The nanobody covers a mostly β-strand face of YwpF, an uncharacterized Bacillus subtilis protein, where exposed hydrophobic side chains lie among polar and charged ones. All structures and outcomes here are computed, not measured.

Target: MKTFKLVDLNVERVDKEEQSIEQFPLIDGLIINKEDGENHWLIEALVQKEHLSFFEQLQNSQSEAKVFVTITKKSNRPAQLTAAVKNIVKLEESIQVLLYGQMVTRKQQGTETILESLVKEGYTGTKLIEAFKQKL

Starting nanobody: EVQLVESGGGVVQPGGSLRLSCAASGFSIEDIIMYWYRQAAGIERELIAYINVIGKGHYVDSVKGRFTISRDNSENTMYLQMNSLRAEDTGLYYCARLEFDDDDSNIRGRAENHWGQGTLVTVSS

Predicted structure:
Amino acid sequence: MKTFKLVDLNVERVDKEEQSIEQFPLIDGLIINKEDGENHWLIEALVQKEHLSFFEQLQNSQSEAKVFVTITKKSNRPAQLTAAVKNIVKLEESIQVLLYGQMVTRKQQGTETILESLVKEGYTGTKLIEAFKQKL
Amino acid sequence: EVQLVESGGGVVQPGGSLRLSCAASGFSIEDIIMYWYRQAAGIERELIAYINVIGKGHYVDSVKGRFTISRDNSENTMYLQMNSLRAEDTGLYYCARLEFDDDDSNIRGRAENHWGQGTLVTVSS
């Protein structure tokens, strides 16, 4: 395993009426590469107790969420994961939240960018599919 | 065959010190999250401290500055150094590890599945 300092954590909201990303100030944080050949990563986040309901809702949904992490230095480019809340431990004024999932590859991110730009240009349906194939 | 054995408890006066030990067998304590809990009479077991994978300790406010969690990988043993003990620290102390199932994508805190006997700390004059 390889362990890195987690310096910023942003998590997708689960309510789905609007897409939004919420930032969680960290009291402390680690991100751990499992190095298991499956690209699994563990996030350990220590956050203020006021965030308990958010993480409990996410845990109870049993759904994965988009998670954006900044590793080592705040100036570094965020990485994206698809992860679920696996455990929440309460300490009087804070909570330890464990998230587990997989890092999203650069290829997957590039593909989404192409699709987003085509949709903004007005491509839909079969024309969108054809335009996307040409850009590959 | 995962086992955790607590030791080092005893009777001390207020202001005294004790060092608790949690000897692990059946797994390596290196690079795993581990926990100390305590249980006072008539109260549910409560988390008081944990040590993360890089050896950094985190504590509840009531013990912060007085207790220090640590581990010795060569002895496969976790420690809790307790200083400036108070009557409210009296209780049965347990250690636990973060549990993973081999085939499970879920991480669950299953400390209850590997509870030992605990070690009793009594702070009295």
């Amino acid at each position: 395993m390889k362990t890195f300092k987690l310096v910023d954590l942003n998590v997708e909201r689960v309510d789905k009426e609007e897409q939004s990303i919420e930032q969680f100030p960290l009291i402390d944080g680690l991100i751990i590469n499992k190095e298991d050949g499956e690209n699994h990563w563990l996030i350990e986040a220590l956050v203020q107790k006021e965030h308990l309901s958010f993480f409990e809702q996410l845990q109870n949904s049993q759904s994965e969420a988009k998670v954006f992490v900044t590793i080592t230095k705040k100036s570094n480019r965020p990485a994206q994961l698809t992860a679920a809340v696996k455990n929440i431990v309460k300490l009087e004024e804070s909570i330890q939240v464990l998230l587990y999932g997989q890092m999203v590859t650069r290829k997957q991110q590039g593909t989404e960018t192409i699709l987003e730009s085509l949709v903004k240009e007005g491509y839909t349906g079969t024309k969108l599919i054809e335009a996307f194939k040409q850009k590959l | 065959e995962v086992q955790l054995v607590e030791s080092g408890g005893g009777v001390v006066q207020p202001g005294g010190s004790l060092r608790l030990s949690c000897a692990a067998s059946g797994f390596s304590i290196e690079d795993i999250i581990m926990y100390w809990y305590r249980q006072a009479a008539g109260i549910e077991r409560e988390l008081i401290a944990y040590i993360n994978v890089i050896g950094k300790g985190h504590y509840v406010d009531s013990v912060k500055g007085r207790f220090t969690i640590s581990r010795d990988n060569s002895e496969n043993t976790m420690y809790l150094q307790m200083n400036s003990l108070r009557a409210e620290d009296t209780g049965l102390y347990y250690c636990a590890r973060l549990e993973f199932d081999d085939d499970d994508s879920n991480i669950r805190g299953r400390a209850e599945n590997h509870w030992g006997q605990g070690t009793l700390v009594t702070v009295s004059s």

Numbering is sequential along each chain, not an antibody scheme. Initially, the binder's CDR2 covers target D28, L30, I32 and E44, CDR1 reaches target M1 and Q96, and CDR3 lies over target K86, L98 and Y100. Each trial mutates the incumbent, the best binder so far.

## Trial 1

Change: I33H and V53H. Predicted hold on the target: looser. V53 in CDR2 sits against target T3 and I32, while I33 in CDR1 grazes the sheet. The variant cannot be placed confidently. Histidine may be too polar at either site.

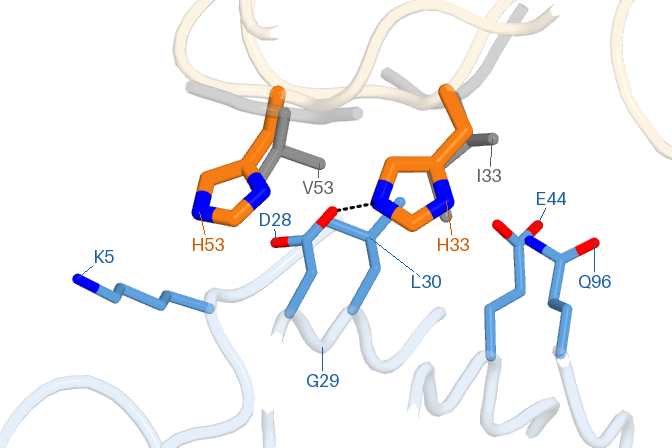
I33H and V53H near target D28, L30 and E44, with the old binder overlaid on the new pose (old side chains gray, new orange, target blue). In every panel, a dashed line is a polar contact in that particular model; the text follows the consensus of the predictions, so the two can differ.

## Trial 2

Incorporating G55D and S105R is predicted to boost affinity. In CDR3, S105 only brushes target K86 and Y100, whereas the long, cationic arginine forms a salt bridge with target E38. That is the likelier explanation, since D55 in CDR2 finds no steady partner. Both mutations carry forward.

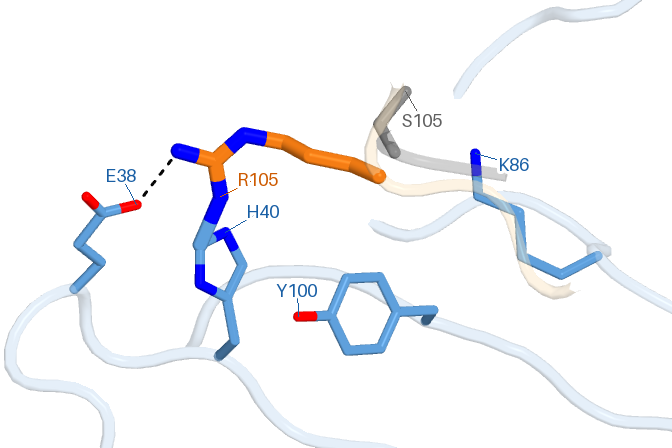
S105R with target E38, H40, K86 and Y100.

## Trial 3

According to the prediction, the N52H/V53W/N106Y variant binds far worse than the incumbent. Beforehand, N52 rests on target L30, V53 contacts target M1, T3 and I32, and N106 skims target K86. No reliable pose remains, perhaps because the rings crowd the interface.

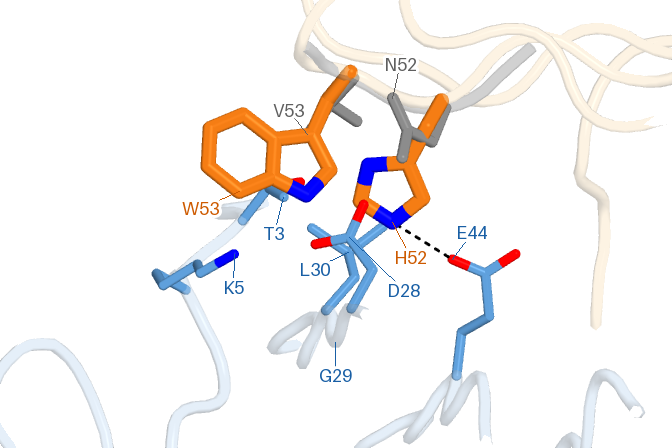
V53W and N52H near target T3, L30 and E44, old binder overlaid on the new pose.

## Trial 4

Change: I33V, Y35S and F100Q. Modelled hold: far looser, with no dependable pose. The incumbent's Y35 hydrogen-bonds to target Q96, and its F100 lies against target Y100. Losing those rings plausibly matters more than trimming the lightly engaged I33.

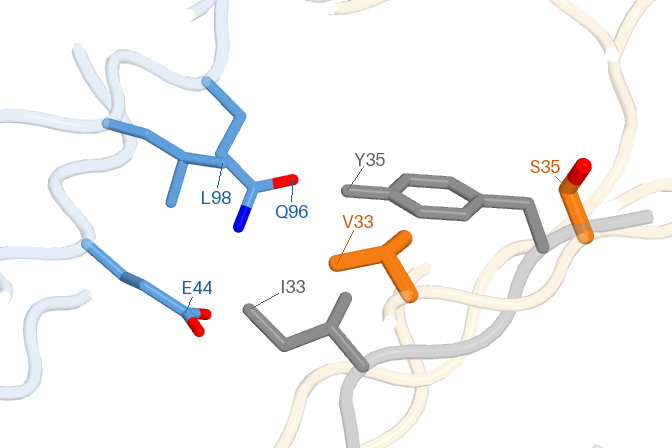
I33V and Y35S with target E44, Q96 and L98.

## Trial 5

Incorporating Y50L, V53Y, H58V and I107D is expected to reduce affinity sharply. In CDR2, Y50 and H58 hydrogen-bond to target E44 and D28 respectively, which leucine and valine side chains cannot do. The new pose is uncertain, however, and the other mutations may share the blame.

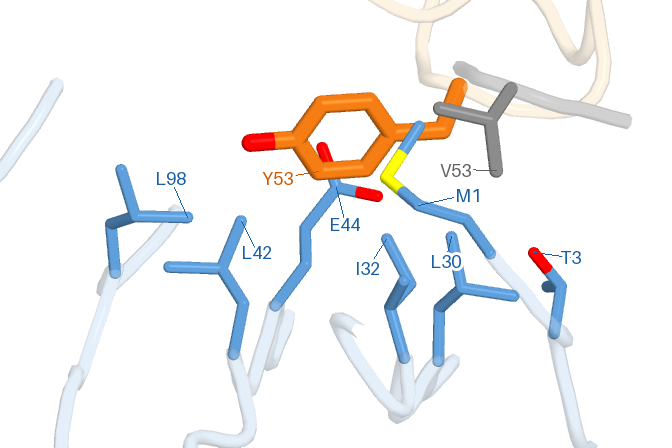
V53Y with target M1, T3, L30 and I32.

## Trial 6

The Y59M/R105H/I107W variant is predicted to bind about as well as the incumbent, which stays. W107 settles against target E64, A84 and Y100, but H105 gives up the salt bridge to target E38, so gain and loss may cancel. Binder position 59 still just grazes target L91.

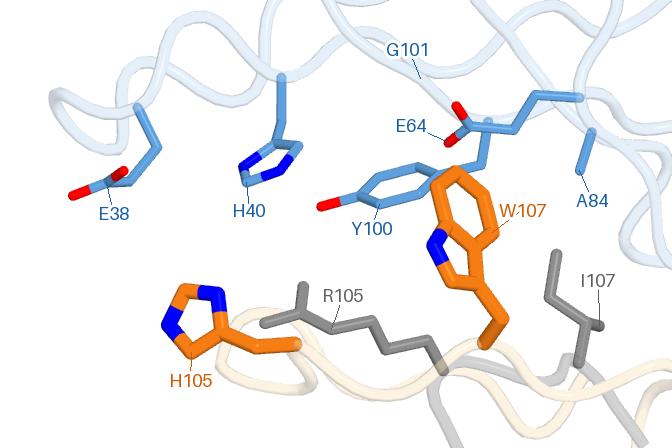
I107W and R105H near target E38, E64 and Y100, old binder overlaid on the new pose.

## Trial 7

Change: Y50Q, F100E, R105Y and I107Y. Predicted hold: far looser. The mutations remove the rings lying on target L91 and Y100, plus the charge paired with target E38. No trustworthy pose emerges, and lost aromatic packing is one plausible cause.

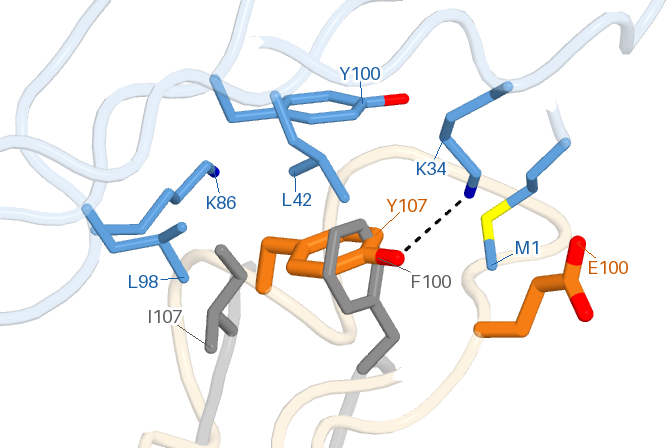
I107Y and F100E with target L42, K86 and Y100.

## Trial 8

Incorporating N52L, R105I and R110S greatly reduces computed affinity. In the incumbent, N52 contacts target L30, R105 pairs with target E38, and R110 has no steady partner. The variant's placement is unresolved. Trial 6 tolerates losing the same salt bridge, so that alone is a weak explanation.

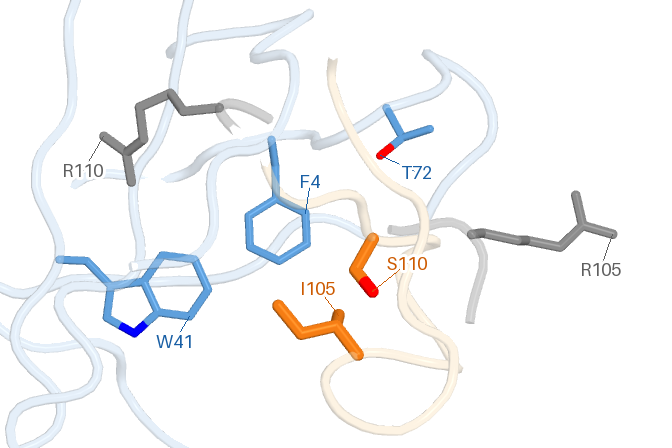
R105I and R110S with target F4, W41 and T72, old binder overlaid on the new pose.

## Trial 9

According to the prediction, the H58Y/N106S/N113M variant binds far better than the incumbent. Like histidine, Y58 hydrogen-bonds to target D28 and lies against target L46. In CDR3, S106 has no steady contact and M113 merely brushes target N87.

The pose shifts, however. Binder Y35, S62 and L98 gain contacts with target V89, E92 and N87 respectively, while Y50 loses its hydrogen bond to target E44. This reseating may explain what the local contacts do not. All three mutations carry forward.

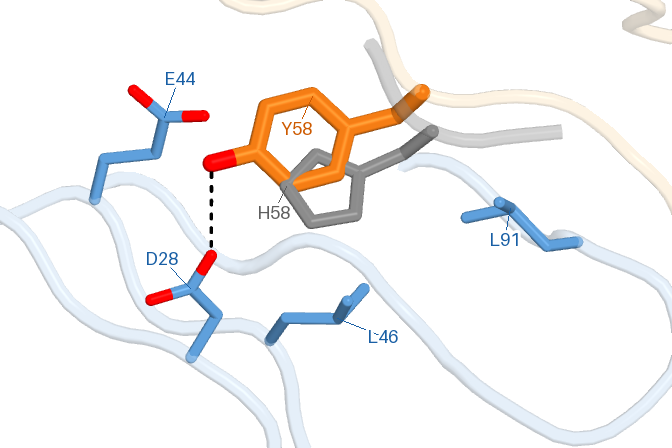
H58Y with target D28, E44, L46 and L91.

## Trial 10

Change: D31G, Y58R and I107P. Modelled hold: looser. R58 forms a salt bridge with target D28, but G31 nearly lets go of target M1. P107 lies against target Q62, S63 and E64, giving up isoleucine's contact with target Y100 and its backbone hydrogen bond to target K86. Such losses apparently outweigh the charge pair.

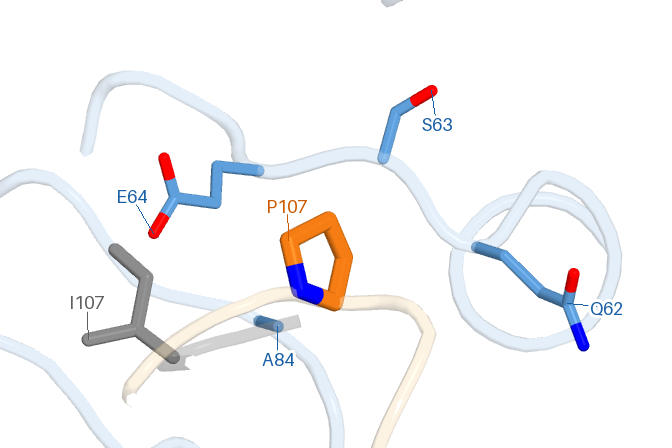
I107P near target Q62, S63 and E64, old binder overlaid on the new pose.

## Trial 11

Incorporating D31G, Y58R, D103N and R110P leaves predicted affinity about unchanged, so the incumbent stays. R58 again pairs with target D28, P110 meets target Q59 on a helix, and binder position 103 remains unengaged. Weaker contact with target M1 and lost framework packing against target L91 may offset the gains.

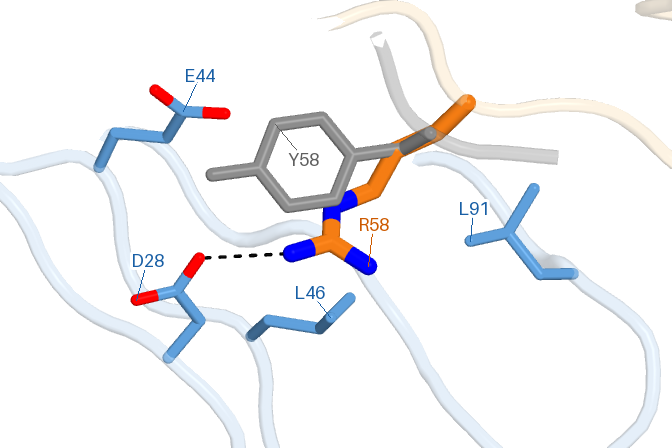
Y58R with target D28, E44, L46 and L91.

## Trial 12

The Y58R/D101G/I107P/R110P variant is predicted to bind slightly better than the incumbent. Arginine offers target D28 a charge and target L46 and L91 an aliphatic stem. P107 keeps the backbone hydrogen bond to target K86, which also gains a salt bridge from binder D104. P110 rests on target Q59, and G101 has no steady partner. The prolines may help shape CDR3, though no mutation is isolated. All four carry forward.

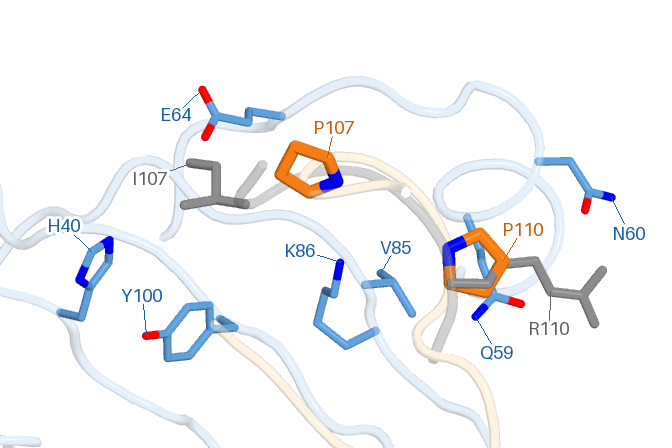
I107P and R110P with target Q59, E64 and K86.

## Trial 13

Change: R58H and P110R. Predicted hold: looser. H58 trades the salt bridge with target D28 for a hydrogen bond and no longer reaches target L91. R110 keeps contact with target Q59 and adds a hydrogen bond to target N60. The lost charge pair or a floppier CDR3 could be responsible.

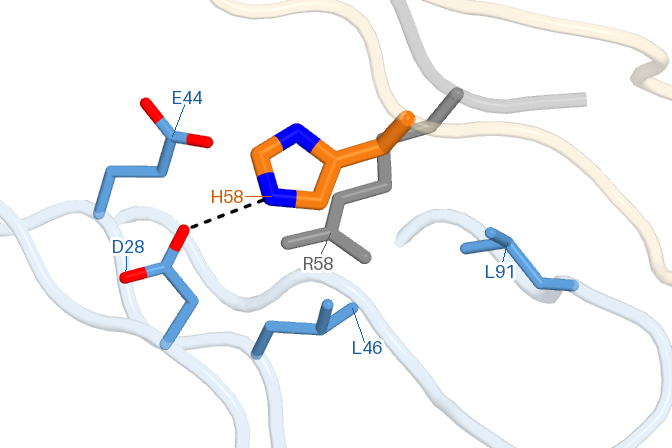
R58H with target D28, E44, L46 and L91.

## Trial 14

Incorporating D31S, R58Y, D104K and P110F is expected to reduce affinity. S31 still contacts target M1, but Y58 and K104 forfeit salt bridges to target D28 and K86, and F110 leaves target Q59. Any of these losses could contribute.

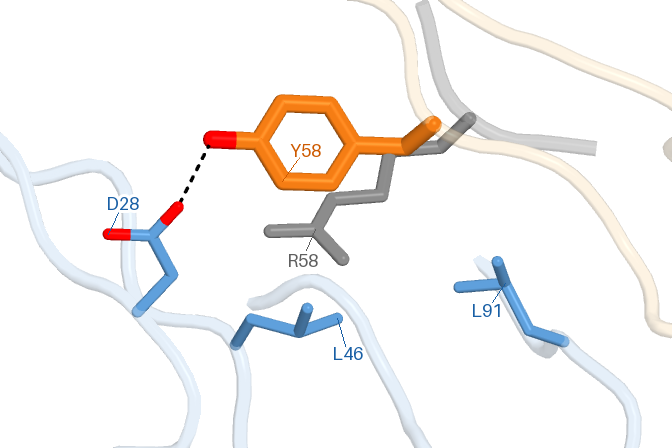
R58Y with target D28, L46 and L91.

## Trial 15

According to the prediction, the Y50A/L98D/A111W variant binds far worse than the incumbent, with no convincing pose. Alanine removes the ring covering target L91 and Q96, and aspartate puts a charge where leucine meets target N87. A111 pairs backbone to backbone with target K86, probably leaving little room for tryptophan.

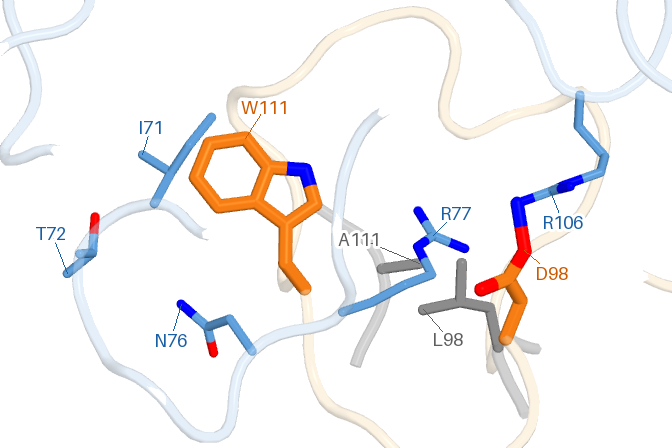
A111W and L98D with target I71, T72 and R77, old binder overlaid on the new pose.

## Trial 16

Change: Y35S and L98T. Computed hold: far looser, and the pose is uncertain. Y35 lies on target V89 and hydrogen-bonds to target Q96, while L98 contacts target N87. The shorter, polar replacements probably cannot fill that space.

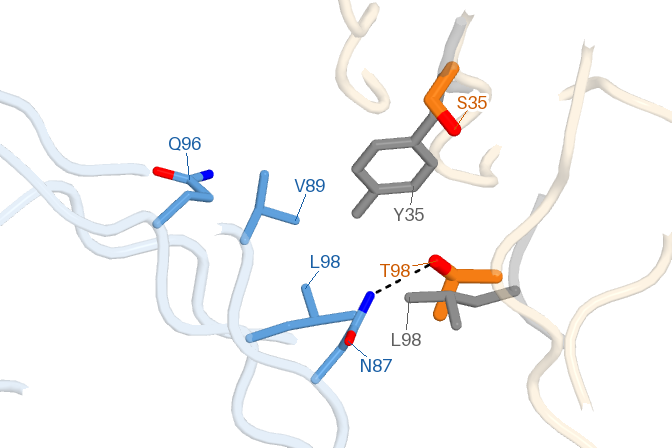
L98T and Y35S with target N87, V89 and Q96.

## Trial 17

Incorporating R105G, P107I and P110I lowers predicted affinity. I107 adds contacts, including target E64, T82 and Y100, while I110 leaves target Q59. R105 has no steady partner to lose by now. Elsewhere, binder Y50 and F100 slip off target L91 and Y100, so local packing may come at the wider interface's expense.

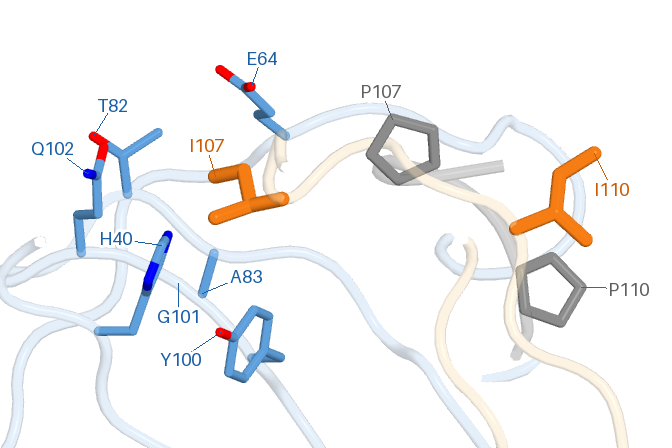
P107I and P110I near target E64, T82 and Y100, old binder overlaid on the new pose.

## Trial 18

The D31G/G101D/D104K/R105N variant is predicted to bind much like the incumbent, which stays. G31 only grazes target M1, K104 loses the salt bridge to target K86, and binder positions 101 and 105 remain unengaged. That bridge looks dispensable, although new contacts, such as binder D102's hydrogen bond to target H40, may compensate.

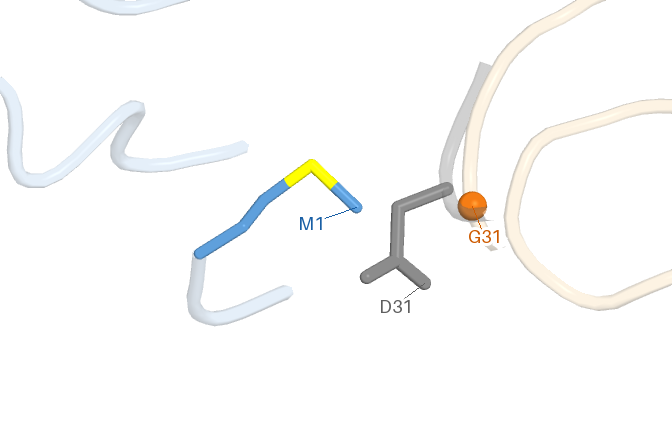
D31G with target M1.

## What the predictions favor

The best design comes from trial 12 and is predicted to bind far better than the start, with a confidently modelled interface. It carries G55D, H58R, D101G, S105R, N106S, I107P, R110P and N113M.

Final nanobody: EVQLVESGGGVVQPGGSLRLSCAASGFSIEDIIMYWYRQAAGIERELIAYINVIDKGRYVDSVKGRFTISRDNSENTMYLQMNSLRAEDTGLYYCARLEFGDDDRSPRGPAEMHWGQGTLVTVSS

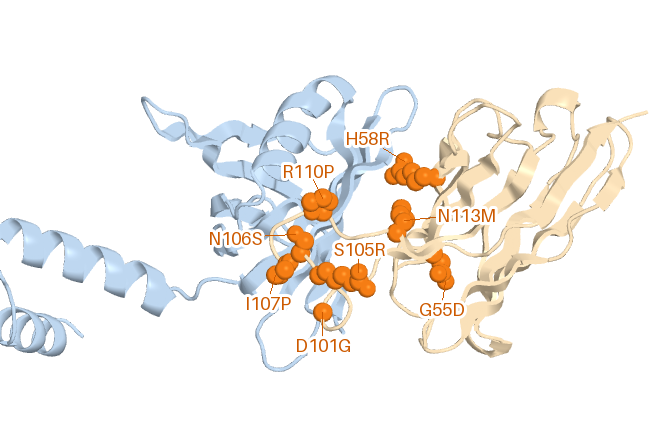
The final complex, with the target pale blue, the binder pale orange and side chains that differ from the start as orange spheres.

The predictions favor aromatic and hydrophobic side chains across the sheet: binder Y35 on target V89 and Q96, Y50 on target L91 and Q96, L98 on target N87, and F100 on target L42, K86 and Y100. In CDR2, they favor aliphatic V53 and I54 over target I32 and L30, with cationic K56 and R58 facing target D28. Tyrosine also serves well at 58.

CDR3 does best when backbone hydrogen bonds link S106, P107, G109 and a small A111 to target K86, with P110 against target Q59. Its salt bridges seem more negotiable.

Because the mutations come in groups, each positional preference is an inference. With that caveat, the predictions argue against stripping the rings from binder positions 35, 50 and 100, making 98 polar, replacing P110, or putting bulky rings at 53 and 111.